The starting design is a nanobody directed at a bacterial ADP-ribose pyrophosphatase.

Starting design: DVQLVESGGGSVQAGGSLRLSCAASGRTGDIYFFAWFRQAPGKEREFVVAIRRSDGWTSYADSVKGRFTISVDNAKDTVYLQMNSLKPEDTAVYYCAAKVRQKNSDYYRRYWGLGTQVTVSS

Target: MTHNTKGSSENYIQKTELGYDGFFKVKRHTIQYPKFSGEPSKIHNREVLVREPTVGALVFDPVNKKVLFTEQFRIGALEAKDEPWVFELPAGIVEQGEDPKTAIQRELIEETGYQVNDLEFIGQFYLSPGGTSEKSTIYYAEADLSHDGVHGATGENEDIKTHCIDLKTALGWIGTKTISASAAIGLLWLASKNK

All structures and outcomes here are computed predictions, not measurements. Numbering is sequential along each chain, with no antibody scheme.

The nanobody's framework residues Phe37 and Phe47, with Trp57 of CDR2, lie against a target helix carrying Arg106, Ile109 and Glu110. In CDR3, Lys99 and Arg110 form salt bridges to that helix's glutamates, while Tyr107 meets target Phe23, Phe24 and Arg51. Each variant mutates the working design, the best nanobody so far, and is compared with it.

## Variant 1: R52K

Arg52 in CDR2 only grazes target Ala153 and Thr154. Is R52K a gain-of-affinity mutation?

Result: No, predicted affinity is about the same, and Arg52 stays. Lysine brushes target Glu111 and Gly152, apparently trading one marginal, positively charged side chain for another.

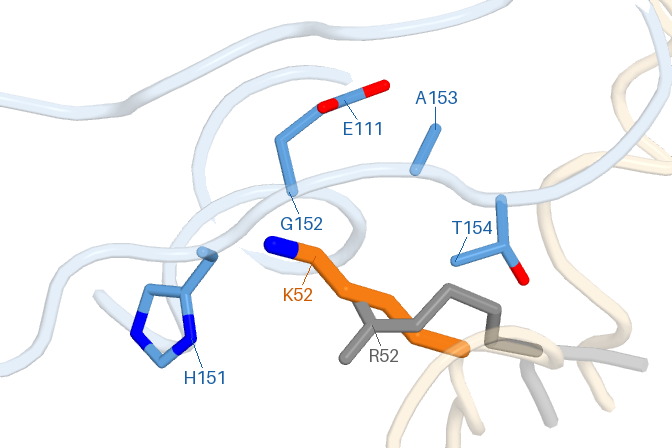
R52K near target Glu111 and His151 to Thr154, with the old side chain gray, the new one orange and target residues blue. The close-ups each come from a single predicted structure, whose polar contacts are dashed; the text follows the consensus of the predictions, so the two can differ.

## Variant 2: Y32H

Tyr32 in CDR1 has no consistent contact with the target. How does Y32H affect the bound state?

Result: The modelled bound state is essentially unaltered, so Tyr32 remains. Histidine reaches target Glu158, but that contact seems to add little.

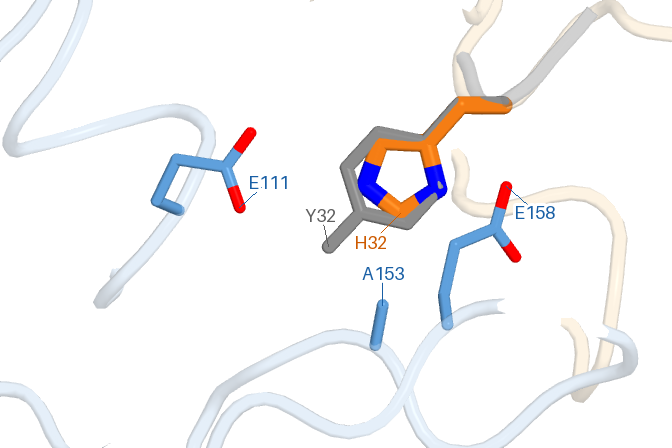
Y32H with target Glu111, Ala153 and Glu158.

## Variant 3: S105I

Ser105 in CDR3 rests against target Phe23. Is S105I worth synthesizing for tighter binding?

Result: No, it is predicted to bind worse and is dropped. Isoleucine touches target Phe23 and Phe24, and binder Asp106 gains a backbone hydrogen bond to target Arg74. These gains do not explain the loss; perhaps the loop accommodates a bulky side chain poorly.

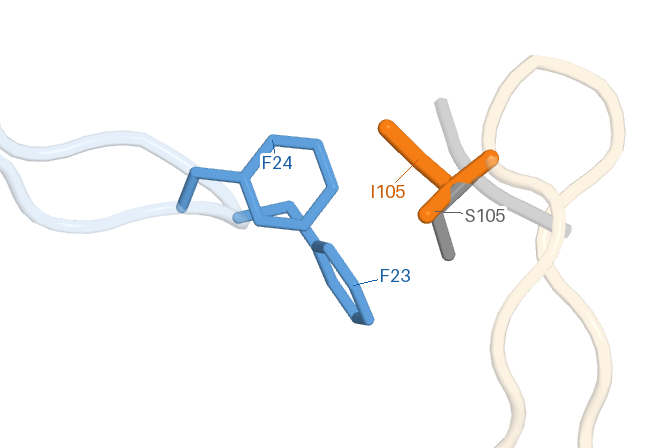
S105I with target Phe23 and Phe24.

## Variant 4: S59Y

Ser59 in CDR2 hydrogen-bonds to the backbone of target Ile109. Is binding gained or reduced with S59Y?

Result: Reduced, in the prediction, so Ser59 stays. Tyrosine lies against target Ile109 and hydrogen-bonds to Gln115. However, binder Trp57 loses target Glu110 and Thr112 while gaining Val150, suggesting that the larger ring disturbs the neighbouring fit.

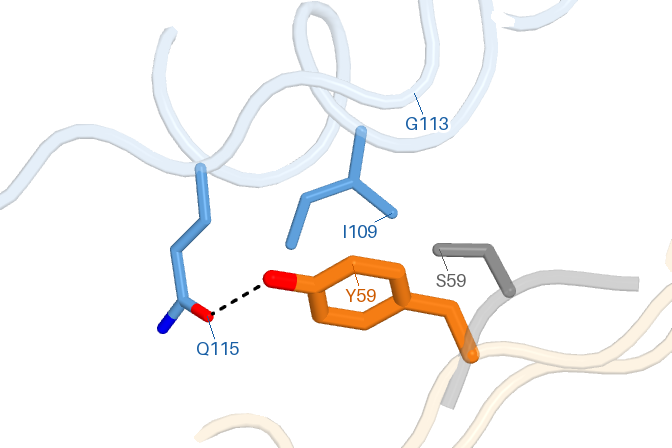
S59Y with target Ile109, Gly113 and Gln115.

## Variant 5: Y107F

Tyr107 in CDR3 nestles against target Phe23, Phe24 and Arg51. What does Y107F do to complex formation?

Result: It is predicted to leave complex formation largely unaffected and is not kept. Phenylalanine retains the same partners, so the ring probably matters more than the hydroxyl.

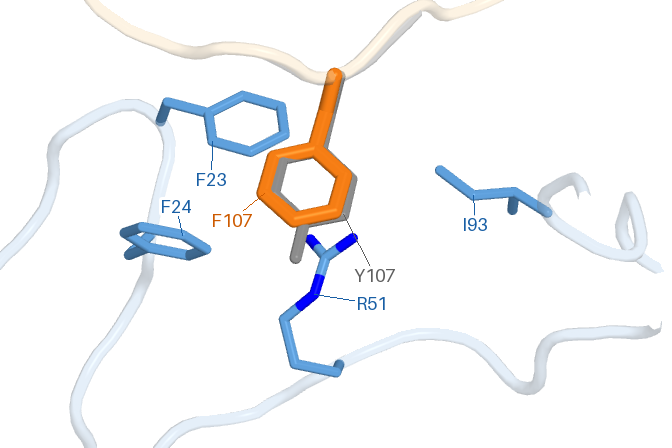
Y107F with target Phe23, Phe24, Arg51 and Ile93.

## Variant 6: R110Y

Arg110 in CDR3 forms salt bridges with target Glu95, Glu107 and Glu110, and sits near the target's positive Arg106. Does R110Y raise affinity?

Result: Yes, predicted affinity improves, and R110Y enters the working design. Tyrosine lies against target Arg106, hydrogen-bonds to Glu110 and uses its backbone to bond with Glu95. Binder Ser59 also switches to target Gln115. Relieving the repulsion between arginines may outweigh the lost salt bridges.

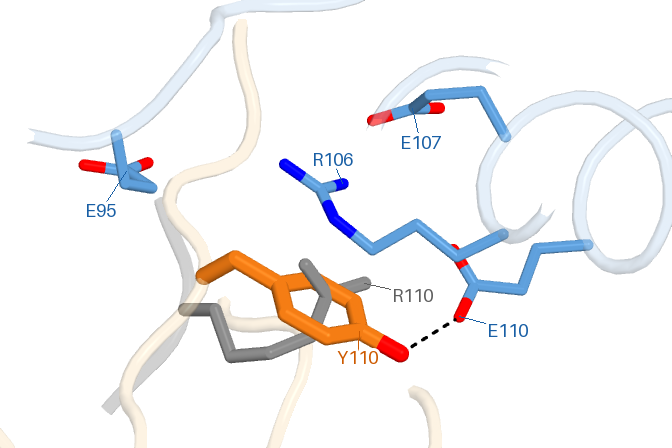
R110Y with target Glu95, Arg106, Glu107 and Glu110.

## Variant 7: F33N

Phe33 in CDR1 now leans on target Glu110. How would you characterise the impact of F33N on the bound state?

Result: The modelled bound state is strongly destabilised, and Phe33 stays. Asparagine scarcely reaches that glutamate, and binder contacts with target Thr102 and Gln115 disappear. The ring likely helps seat the nanobody along the helix.

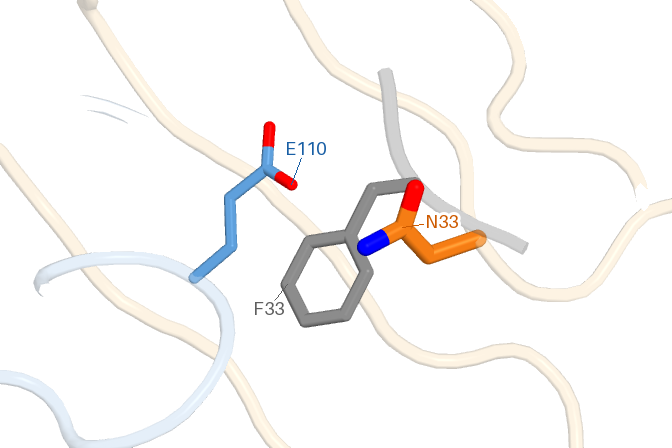
F33N with target Glu110.

## Variant 8: Y110D

Binder Tyr110 engages target Glu95, Arg106 and Glu110. Is Y110D worth making if you want tighter binding?

Result: No, it is expected to bind far worse and is discarded. Aspartate forms a salt bridge with target Arg106 but lies near Glu107 and Glu110, and the backbone bond to Glu95 is gone. Repulsion from the glutamates probably dominates.

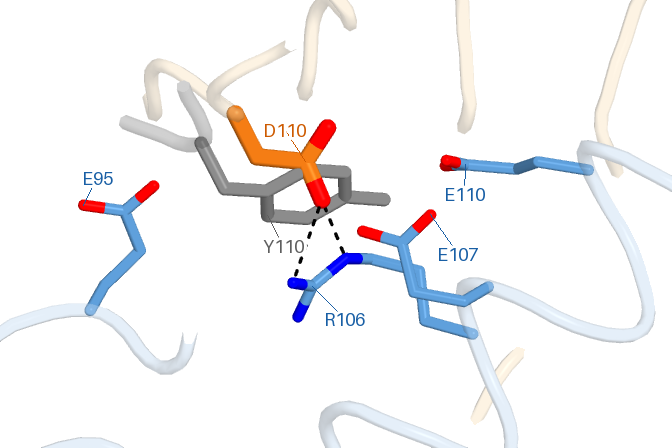
Y110D with target Glu95, Arg106, Glu107 and Glu110.

## Variant 9: Y108H

Tyr108 in CDR3 skims target Ile93, Glu95 and Asp159. Is binding gained or reduced with Y108H?

Result: Gained, as computed, so Y108H joins R110Y in the working design. Histidine still only skims target Ile93 and Glu95, while binder Arg109 leaves those residues for target Phe23. The benefit may be indirect, but the contacts do not clearly explain it.

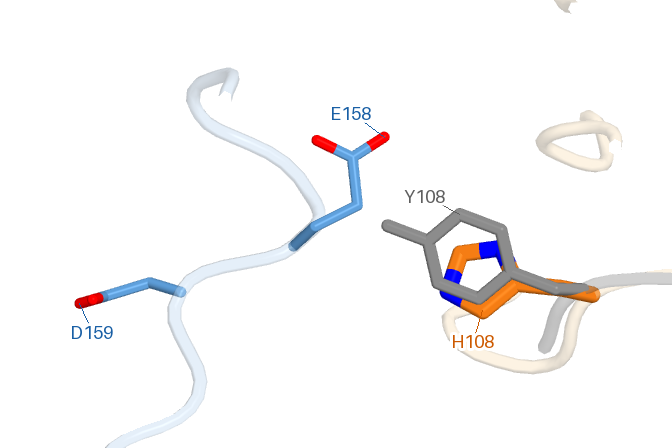
Y108H with target Glu158 and Asp159.

## Variant 10: S105L

Binder Ser105 still adjoins target Phe23. What do you predict for complex formation with S105L?

Result: It is predicted to be strongly disfavoured, and serine stays. No reliable bound arrangement emerges, so new contacts cannot be assigned. Together with S105I, this suggests that large hydrophobic side chains suit the position poorly.

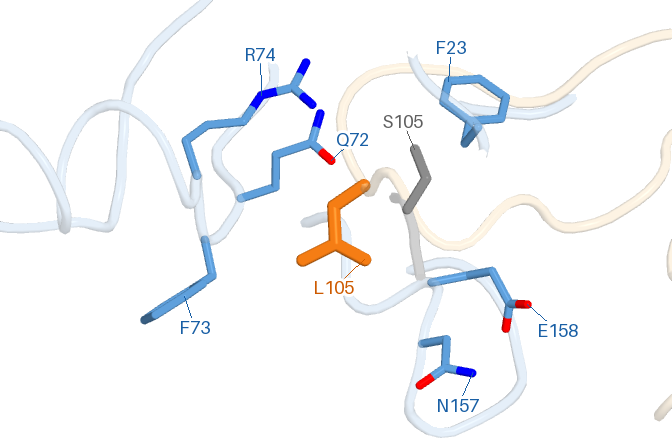
S105L laid onto the working design's pose, near target Phe23, Phe73, Arg74 and Glu158.

## Variant 11: Y32Q

Binder Tyr32 now lightly touches target Glu158. Is Y32Q a gain-of-affinity mutation?

Result: No, computed affinity hardly changes, and tyrosine is retained. Glutamine hydrogen-bonds to that glutamate, but such a bond may do little more than replace bonds to water.

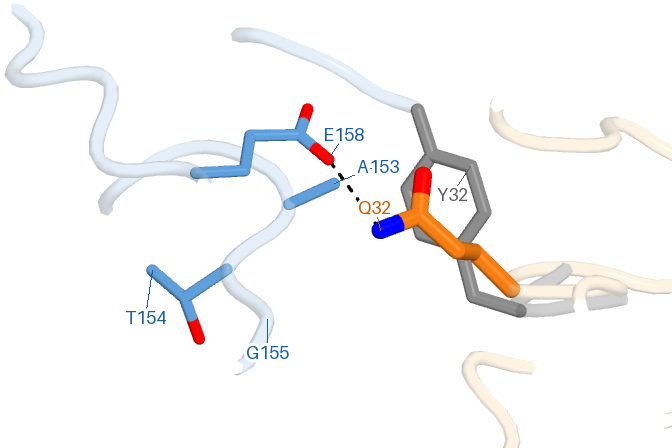
Y32Q with target Ala153 to Gly155 and Glu158.

## Variant 12: Y110S

Binder Tyr110 contacts target Arg106 and hydrogen-bonds to Glu95 and Glu110. What happens to the bound state with Y110S?

Result: Its predicted stability is about the same, so Tyr110 stays. Serine keeps the backbone bond to target Glu95 and hydrogen-bonds to Arg106. The ring appears dispensable, which suggests that the earlier gain came mainly from an uncharged, polar replacement for arginine.

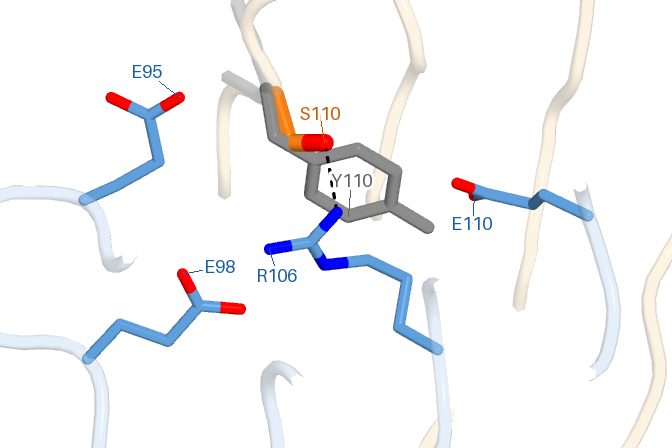
Y110S with target Glu95, Glu98, Arg106 and Glu110.

## Variant 13: D106Y

Asp106 in CDR3 makes only glancing contact with target Phe73 and Arg74. Is D106Y worth synthesizing for a tighter complex?

Result: No, predicted binding is weaker, and the mutation is set aside. Tyrosine settles against target Phe73, while binder Arg109 exchanges target Phe23 for Glu95. That exchange also accompanies the harmless Y32Q, so the contacts leave this loss unexplained.

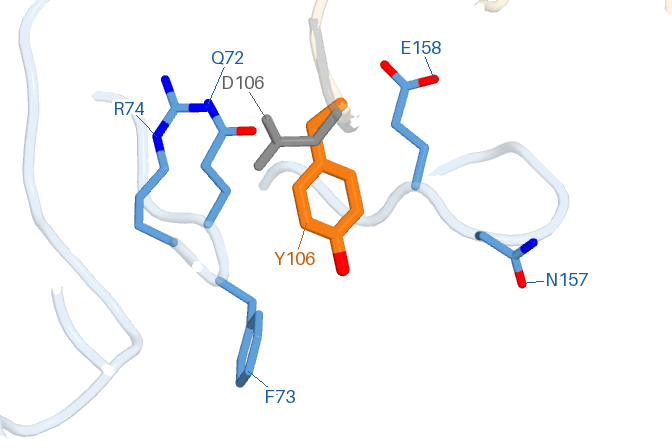
D106Y with target Gln72 to Arg74, Asn157 and Glu158.

## Variant 14: Y110R

Binder Tyr110 sits among target Glu95, Arg106 and Glu110. With His108 now in the nanobody, is binding gained or reduced by the reversion Y110R?

Result: Predicted binding is greatly reduced, and tyrosine stays. The salt bridges return, but so does the like charge beside target Arg106. The nanobody shifts, its framework phenylalanines losing target Thr102 and Gln115. This mixed-charge patch seems to disfavour either charge at position 110.

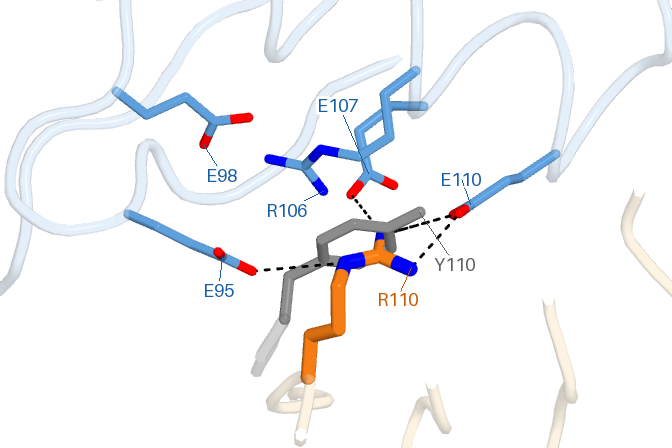
Y110R with target Glu95, Arg106, Glu107 and Glu110.

## Variant 15: Y107W

Binder Tyr107 now contacts target Phe23, Phe24, Arg51 and Ile93. How should Y107W affect complex formation?

Result: Little change is predicted, and Tyr107 remains. Tryptophan keeps those partners and adds target Thr54 and Gly92. Since phenylalanine also serves, a single aromatic ring seems sufficient.

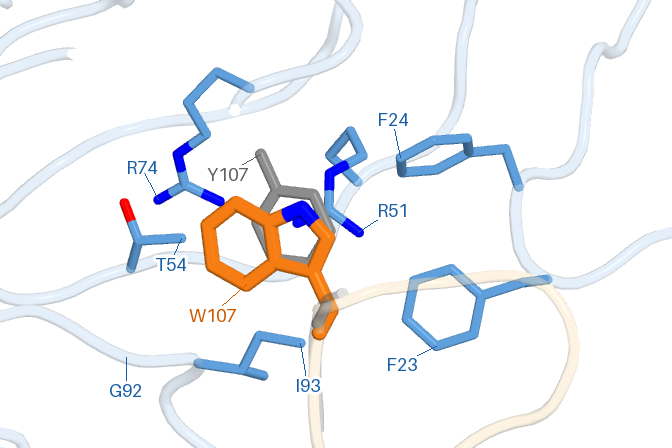
Y107W with target Phe23, Phe24, Arg51, Thr54, Gly92 and Ile93.

## Variant 16: R109S

Arg109 in CDR3 lies against target Phe23 and forms a salt bridge with Glu52. Does R109S increase affinity?

Result: No, modelled affinity falls sharply, and arginine stays. Serine loses both partners and only brushes target Glu95. Arginine's reach and charge are probably what suit this site.

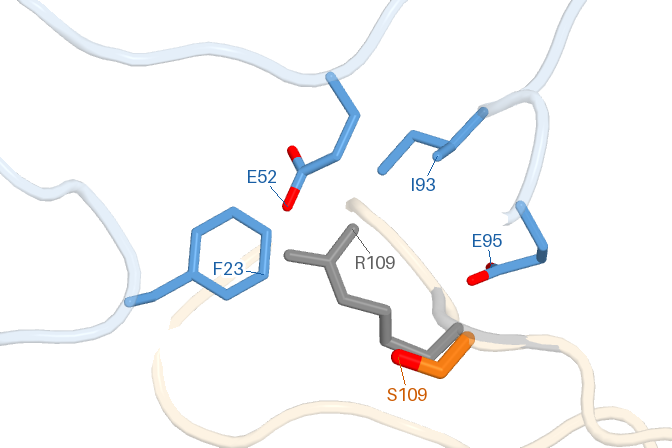
R109S with target Phe23, Glu52, Ile93 and Glu95.

## What this target wants

The best design carries R110Y and Y108H and is predicted to bind far better than the start, with a confidently modelled interface.

Final design: DVQLVESGGGSVQAGGSLRLSCAASGRTGDIYFFAWFRQAPGKEREFVVAIRRSDGWTSYADSVKGRFTISVDNAKDTVYLQMNSLKPEDTAVYYCAAKVRQKNSDYHRYYWGLGTQVTVSS

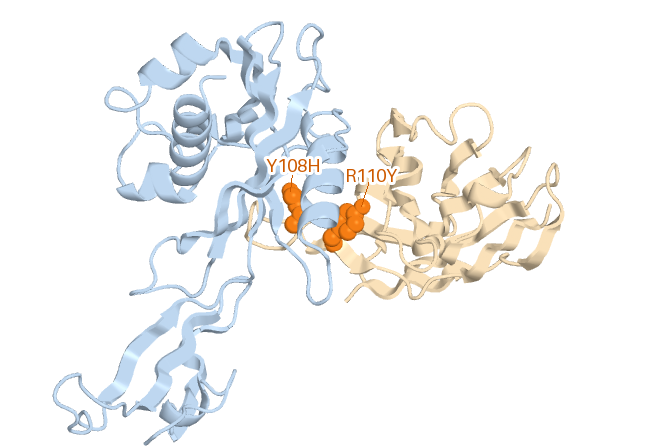
The final complex, with the target pale blue, the nanobody pale orange and its His108 and Tyr110 side chains as orange spheres.

Along the target helix, the predictions favour an uncharged, polar residue at binder position 110, either tyrosine or serine, and the ring of Phe33. The nanobody's Phe37, Phe47, Trp57 and Lys99 also contact this helix, though none is tested by mutation.

Around target Phe23, they favour an aromatic residue at binder position 107 and arginine at 109, paired with target Glu52. Histidine is preferred to tyrosine at binder position 108, while the changes tried at 32 and 52 matter little.

In the nanobody, the predictions argue against arginine or aspartate at 110, bulky replacements for Ser59, Ser105 or Asp106, and small polar replacements for Phe33 or Arg109. They favour side chains that suit all their neighbours, since an added contact or salt bridge alone does not ensure a gain.